Designing a nanobody against an archaeal HxlR-type helix-turn-helix protein

How does a binder hold a surface that mixes charged side chains, aromatic rings and exposed backbone? Charges and backbone groups give up water when buried and need polar partners in return, while rings need close nonpolar contact. A site spanning helices, strands and loops on an archaeal HTH hxlR-type domain-containing protein poses this problem to a 122-residue nanobody. All structures and binding effects here are computed and still await experimental testing.

Target sequence: MNCAEDKLTILEQKHALRLLSCLYTNGGSKRTYLYDAISKTTTAPMKRVNELIDLGLIEETVQEDAPFSKHVELTGEGRLVAEFIIEIEKILSKMP

Starting nanobody: QVQLQESGGGLVQAGGSLRLSCAASGTDVSRNDNGWYRQAPGKERELVAGIYDDGTTGYADSVKGRFTISRDNAKNTVYLQMNSLKPEDTAVYYCAVNESKAGDWYSEKTYWGQGTQVTVSS

Here is the predicted structure of the unmutated complex.
């Protein structure tokens, strides 16, 4: 029996689906605002964001001059995945 | 209203040290990307040091190992410790805050202080 591939198990980890949904719904964000929206702590959501970046679903844009700023947002692939997550949320929200 | 007030500039001999302060009001420095920039006469304004909202830092190559950016969230203040100063460091130093409403990247806006003069003599 073959149930899941390794990349899918990252989405089973704490915060993964909600991070993608949050970025889809709200657009790109600074890391600390994203973490606060998801959890009272920063360690788990930070680790998850980094794993989602490594997976290619989130990207970080870093500007090191004018302006000095950075943010995270969904990649093209991340948006495709998040669209399915949004549809799952719609189904769940209709359940009694 | 976001306001930034720089202080700590002045005249110092080469090899000396200065500590610049940027007191912020109307915004929370712990939630923003913060930077120190400088502009010498006849030159473009350049980034000297920055600290992102998550606390990671960046420095211009010309100041690495000599300057340190930090912030005190309780005082809502960003600092630039400047050691081993050289005449080439002479400039007006500006504090900048890159703020976004509720973390929304597309609402990001940069606010600037008025600047503080640093003069390094031989």
């Amino acid at each position: 029996m073959n149930c899941a591939e390794d990349k899918l198990t990252i989405l089973e980890q704490k915060h993964a689906l909600r991070l993608l949904s949050c970025l889809y719904t709200n657009g790109g964000s600074k890391r600390t605002y994203l973490y606060d929206a998801i959890s009272k702590t920063t360690t788990a959501p930070m680790k998850r964001v980094n794993e989602l970046i490594d997976l290619g679903l989130i990207e970080e844009t870093v500007q090191e001059d004018a302006p000095f700023s950075k943010h995270v947002e969904l990649t093209g692939e991340g948006r495709l995945v998040a669209e399915f997550i949004i549809e799952i949320e719609k189904i769940l929200s209709k359940m009694p | 209203q976001v306001q930034l007030q720089e202080s700590g500039g002045g005249l110092v001999q080469a090899g000396g040290s200065l500590r610049l302060s940027c007191a912020a009001s109307g915004t929370d420095v712990s939630r923003n990307d913060n930077g120190w920039y400088r502009q010498a006469p006849g030159k473009e304004r350049e980034l000297v040091a920055g600290i992102y909202d998550d606390g990671t830092t960046g420095y211009a190559d010309s100041v690495k190992g000599r300057f340190t950016i930090s912030r005190d969230n309780a005082k809502n203040t960003v600092y630039l410790q400047m050691n081993s100063l050289k005449p080439e460091d002479t400039a007006v130093y500006y504090c900048a805050v890159n703020e976004s409403k509720a973390g929304d990247w597309y609402s990001e806006k940069t606010y600037w202080g008025q600047g503080t003069q640093v003069t390094v003599s031989s």

Numbering runs sequentially along each chain, without an antibody numbering scheme. Every replacement is in the binder, and each mutant is compared with the parent sequence, meaning the best design so far.

1. Is the D53N, A102M mutant expected to keep, gain or lose binding? It is likely to lose a great deal, and no reliable complex is modelled. In the parent sequence, D53 in CDR2 rests against target K30 and T32 and hydrogen-bonds to both the side chain and backbone of T32. A102 in CDR3 only grazes target Y33. Losing the carboxylate may weaken those bonds, though the bulkier methionine could also be responsible.

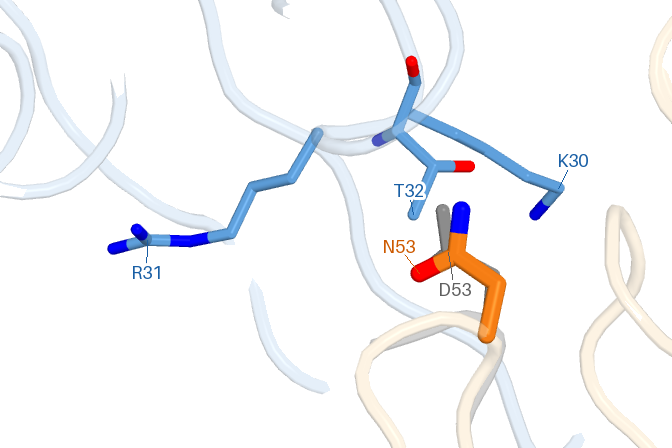
D53N laid onto the parent's pose near target K30, R31 and T32, with the old side chain gray, the new one orange and target residues blue. The close-ups each come from a single predicted structure, whose polar contacts are dashed; some don't hold up in repeat predictions, and the text doesn't count them.

2. Does S100Q with E108D make the binder less effective? No, it is predicted to be more effective, and becomes the parent sequence. In CDR3, S100 hardly reaches the target, whereas Q100 lies against target S29, K30 and Y33 and hydrogen-bonds to all three. In CDR1, N32 gains a hydrogen bond to target Y33 and R31 meets target T32. The shorter D108 gives up the salt bridge to target K30, and binder D53 loses contact with that lysine. Glutamine's reach and amide probably outweigh these losses.

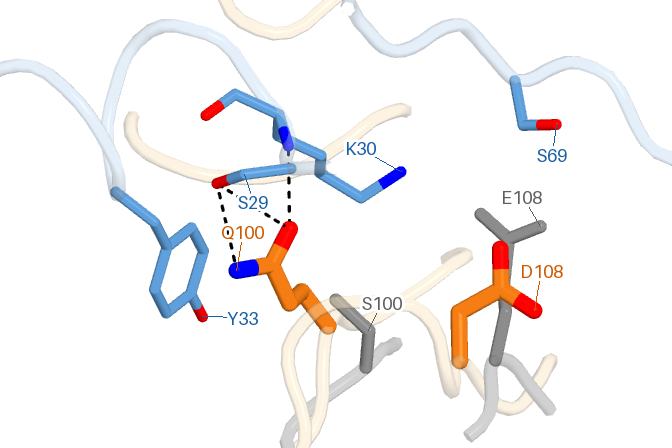
S100Q and E108D beside target S29, K30, Y33 and S69.

3. In the model, does D33H with Y52K tighten or loosen the complex? It loosens it greatly, leaving no dependable pose. D33 in CDR1 forms a salt bridge with target K30 and a hydrogen bond to the backbone of target K70. Y52 in CDR2 lies against target V62, F68, S69 and K70 and bonds to the Q63 backbone. Removing an acid and adding a lysine near two target lysines plausibly creates repulsion, besides sacrificing the ring.

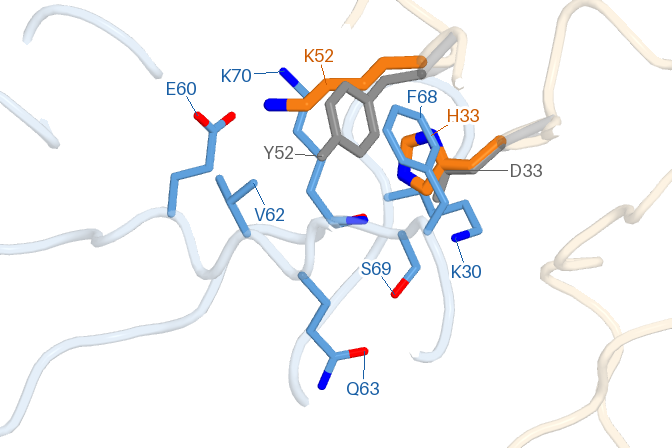
Y52K and D33H laid onto the parent's pose among target K30, V62, Q63, F68, S69 and K70.

4. Does Y52F with Q100S leave the predicted affinity intact? No, it drops steeply, and the binder finds no convincing placement. Phenylalanine keeps the ring but lacks the hydroxyl that presumably bonds to target Q63. Serine at 100 gives up glutamine's reach toward target S29, K30 and Y33. The starting design docks with S100, so suspicion falls on the missing hydroxyl, although the two replacements are not separated.

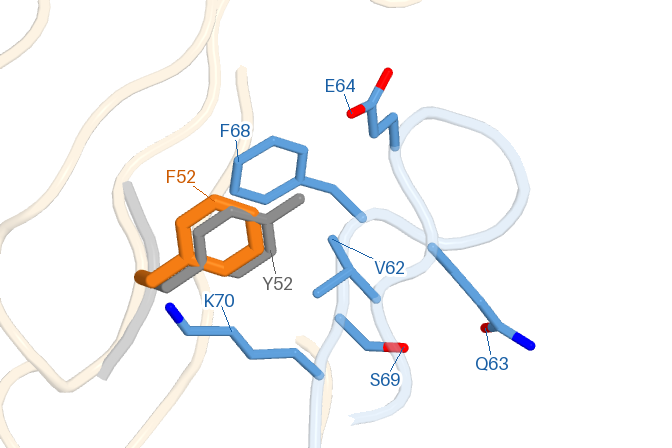
Y52F laid onto the parent's pose near target V62, Q63, F68, S69 and K70.

5. What is the verdict on G50L with T110N: a help, a hindrance or neither? A large hindrance, by prediction. Both positions gain contact, L50 in CDR2 with target E64 and F68, and N110 in CDR3 with target P67. Binder Y37 and N98 also meet F68, and D108 forms a salt bridge to target K30. However, binder L47, Y52 and D33 lose their contacts with target F68, V62 and S69, respectively. Leucine may displace its neighbours by crowding the space that glycine leaves open.

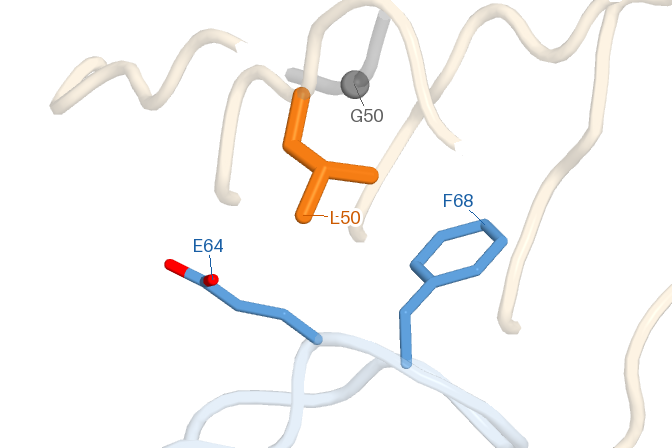
G50L beside target E64 and F68.

6. Does I51D with Y52A favour binding or disfavour it? The calculation strongly disfavours it and gives no trustworthy complex. Alanine cannot cover the target surface from V62 to K70 as tyrosine does, or supply its hydroxyl. I51 in CDR2 only brushes target F68, but this position usually faces a nanobody's core, where a charge could disturb the loop.

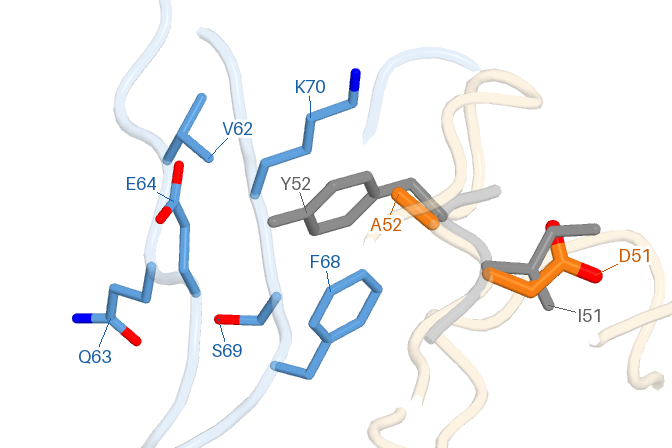
Y52A and I51D laid onto the parent's pose near target V62, Q63, F68, S69 and K70.

7. Should the S30K, I51L mutant keep, gain or lose binding? It is likely to lose binding. Binder S30 in CDR1 skims target T32, and the lysine replacing it finds no lasting partner. L51 stays as marginal to target F68 as isoleucine. Nearby, binder R31 loses target T32 and binder N32 loses its hold on target Y33. New contacts from binder D53, T110 and W112 to target K30, P67 and A66 apparently fail to compensate.

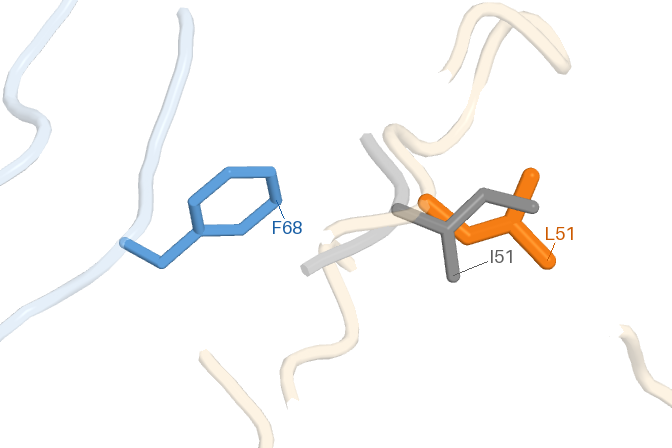
I51L beside target F68.

8. Does Y52F with D53S render the binder less effective? Yes, far less in the prediction, which settles on no firm pose. D53 in the parent sequence hydrogen-bonds to the backbone of target R31 and T32 and to the T32 side chain. Serine is shorter and uncharged, and probably cannot reproduce that network. With the Y52 hydroxyl also gone, CDR2 may lose two neighbouring anchors at once.

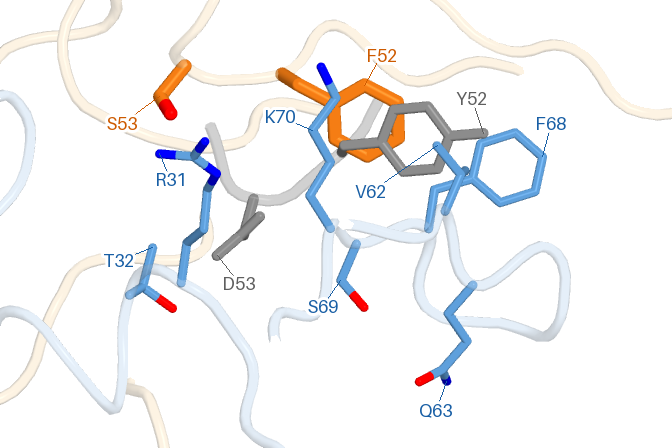
Y52F and D53S with target R31, T32, V62, Q63, F68, S69 and K70.

9. Does I51L with Y52N tighten or loosen the modelled complex? It loosens it severely, and the binder's position becomes uncertain. Asparagine can form hydrogen bonds, but is probably too small both to reach target Q63 and to cover V62 and F68. Mutant 7 still docks with L51, which makes Y52N the likelier cause.

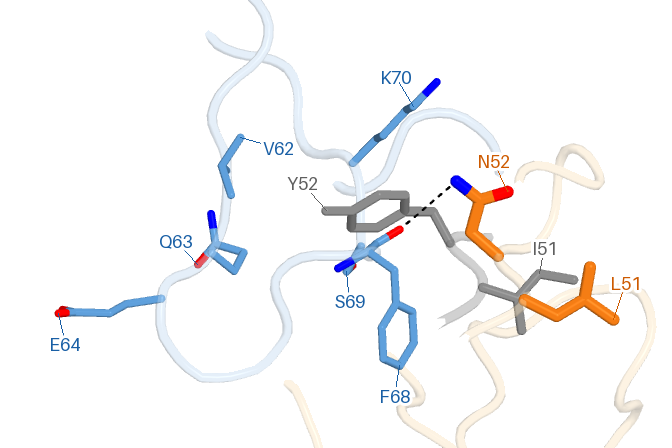
Y52N and I51L near target V62, Q63, F68, S69 and K70.

10. Does predicted affinity survive G50N with E99G? No, it falls sharply, with no credible docking. G50 makes only glancing contact with target F68, as does E99 in CDR3 with target K30 and Y33, so direct contacts do not explain the result. Crowding at 50 would fit mutant 5, while glycine at 99 might leave CDR3 too flexible.

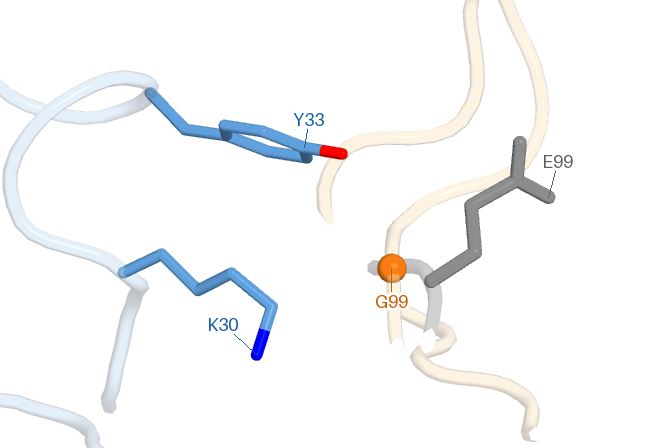
E99G near target K30 and Y33.

11. Is Y52L with W105Y a help, a hindrance or neither? A major hindrance in the model, which cannot place the binder with confidence. Leucine is hydrophobic but offers neither a flat ring for the surface around target F68 nor a hydrogen bond for Q63. W105 in CDR3 rests against target S29, which a smaller ring might not reach. This pair alone cannot apportion the loss.

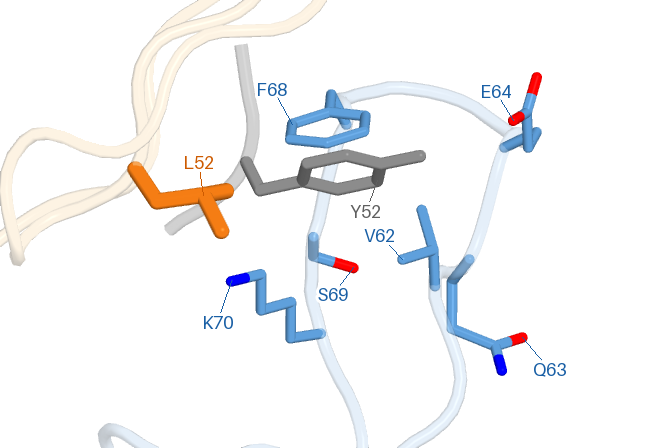
Y52L near target V62, Q63, F68, S69 and K70.

12. Does R31K with Y52L favour or disfavour binding? It is predicted to disfavour it heavily, again without a reliable pose. Binder R31 lies along target T32 and Y33 and forms a salt bridge with target D36. Lysine keeps the charge but lacks arginine's flat guanidinium group. Since Y52L also appears in mutant 11, this result says little about lysine itself.

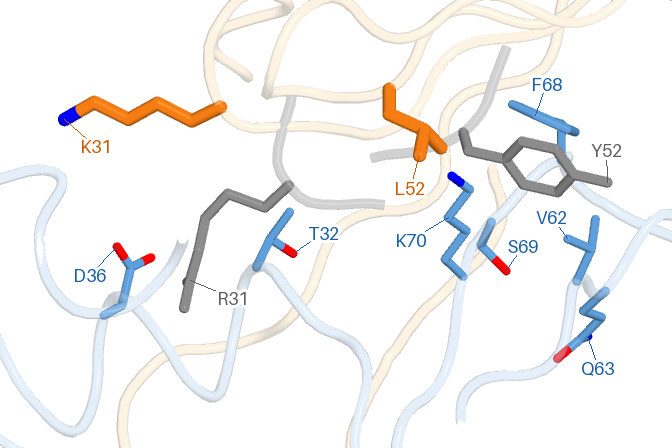
Y52L and R31K with target T32, D36, V62, Q63, F68 and K70.

13. Would the R31Y, N32S mutant be expected to keep, gain or lose binding? It is expected to lose much of it. Binder Y31 still touches target T32, but trades the salt bridge with target D36 for a neutral hydrogen bond and leaves target Y33. Binder S32 loses asparagine's hydrogen bond and contact with Y33, merely grazing target K30, and binder D33 slips off target F68. Giving up both the charge pair and CDR1's hold on Y33 probably explains the loss.

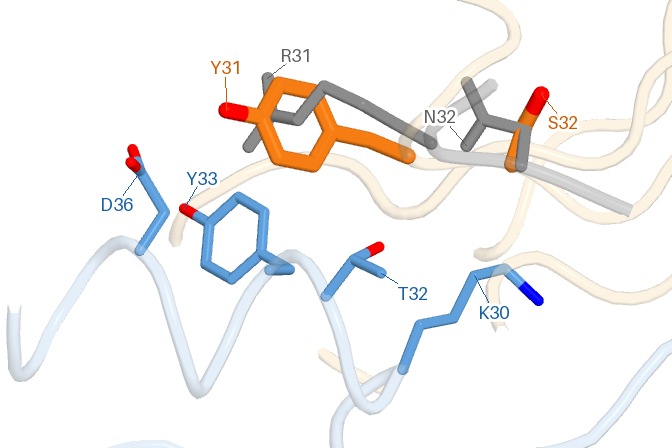
R31Y and N32S beside target K30, T32, Y33 and D36.

14. Is the binder less effective with N32D and Q100P? Yes, it is predicted to be much less effective, and no well-defined complex emerges. Binder N32 and Q100 both hydrogen-bond to target Y33, and Q100 also bonds to target S29 and K30. Aspartate puts a charge in place of an amide donor. Proline has neither a polar side chain nor a backbone NH, so both replacements could undermine the same patch.

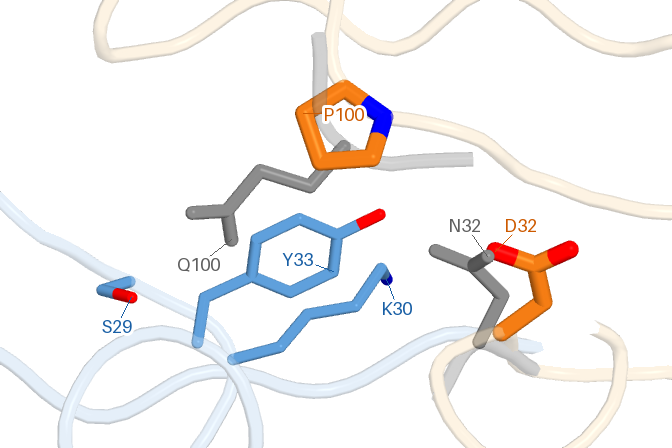
Q100P and N32D laid onto the parent's pose near target S29, K30 and Y33.

15. In the model, does W105Y with D108E tighten or loosen the complex? It tightens it, and this mutant becomes the parent sequence. D108 scarcely reaches target S69, whereas the longer E108 hydrogen-bonds to it and restores the salt bridge with target K30. Y105 gives up tryptophan's contact with target S29 and only brushes target N26 and G27, while binder D33 loses target F68. The contacts point to glutamate as the source of the gain, though it is not tested alone.

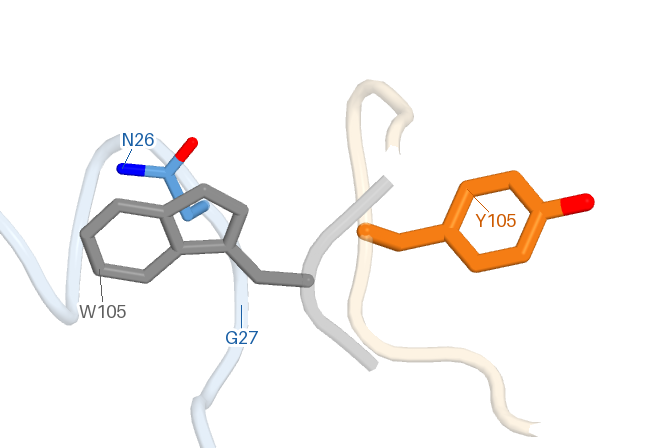
W105Y near target N26 and G27, with the old binder laid onto the new pose.

16. Does Q100P with Y106L leave the computed affinity intact? No, it drops a long way. P100 still touches target K30 and Y33 but loses the hydrogen bonds to S29 and K30. In CDR3, L106 keeps tyrosine's contacts with target G28 and H71, but loses target S29, the hydrogen bond to K30 and a backbone pairing with N26. Contacts elsewhere shift both ways. Nonpolar contact seems a poor substitute for hydrogen bonds along this target loop.

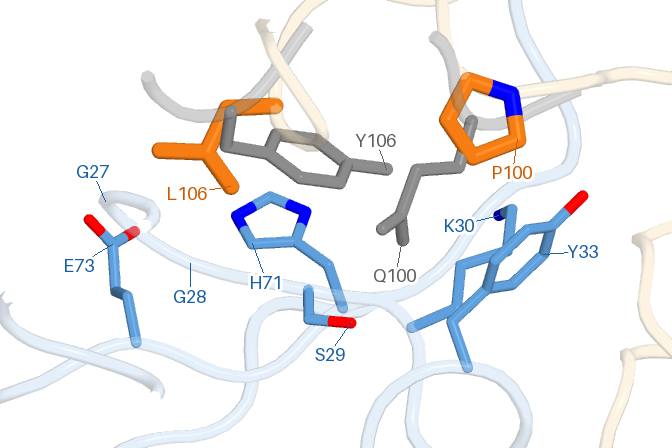
Y106L and Q100P with target G28, S29, K30, Y33 and H71.

17. And the verdict on N98S with Y105F: a help, a hindrance or neither? A predicted hindrance. N98 in CDR3 hydrogen-bonds to target K30 and rests against target S69, while the shorter serine only skims these and their neighbours. F105 brushes target N26 and G27 just as tyrosine does, so the loss more probably comes from position 98.

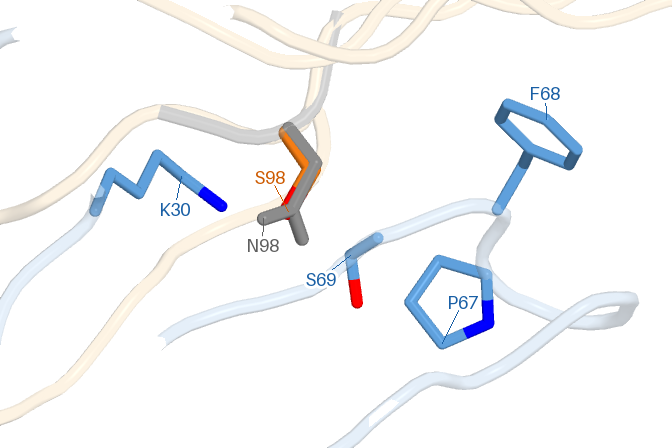
N98S near target K30, P67, F68 and S69.

The best design overall is mutant 15, which has a confidently modelled interface and is predicted to bind far better than the start. It differs from the start only by S100Q and W105Y, because position 108 returns to glutamate.

Final nanobody: QVQLQESGGGLVQAGGSLRLSCAASGTDVSRNDNGWYRQAPGKERELVAGIYDDGTTGYADSVKGRFTISRDNAKNTVYLQMNSLKPEDTAVYYCAVNEQKAGDYYSEKTYWGQGTQVTVSS

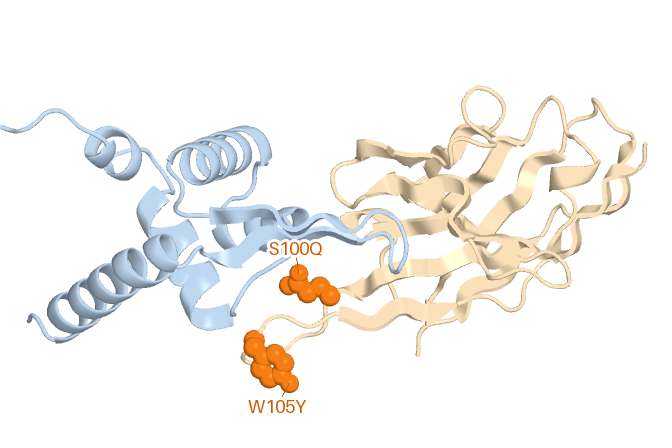
The whole final complex, with the target pale blue, the binder pale orange and side chains that differ from the start as orange spheres.

What, then, does this target want? Every mutant carries two replacements, so preferences at single positions remain inferences. The predictions favour surrounding target K30 with polar partners: acids at binder 33 and 108, asparagine at 98, glutamine at 100 and tyrosine at 106. They favour arginine at binder 31 for target D36, asparagine at 32 for target Y33, and aspartate at 53 for target T32 and the adjoining backbone.

On the other side of the site, the predictions favour tyrosine at binder 52, apparently for both its ring and its hydroxyl, since no mutant that replaces it docks reliably. Binder D54 and T56 pair with target K70, and framework Y37 and L47 meet target F68, though none of these four is varied. The models argue against filling the space at binder G50, shortening the polar side chains around target K30, and trading hydrogen bonds for nonpolar contact alone.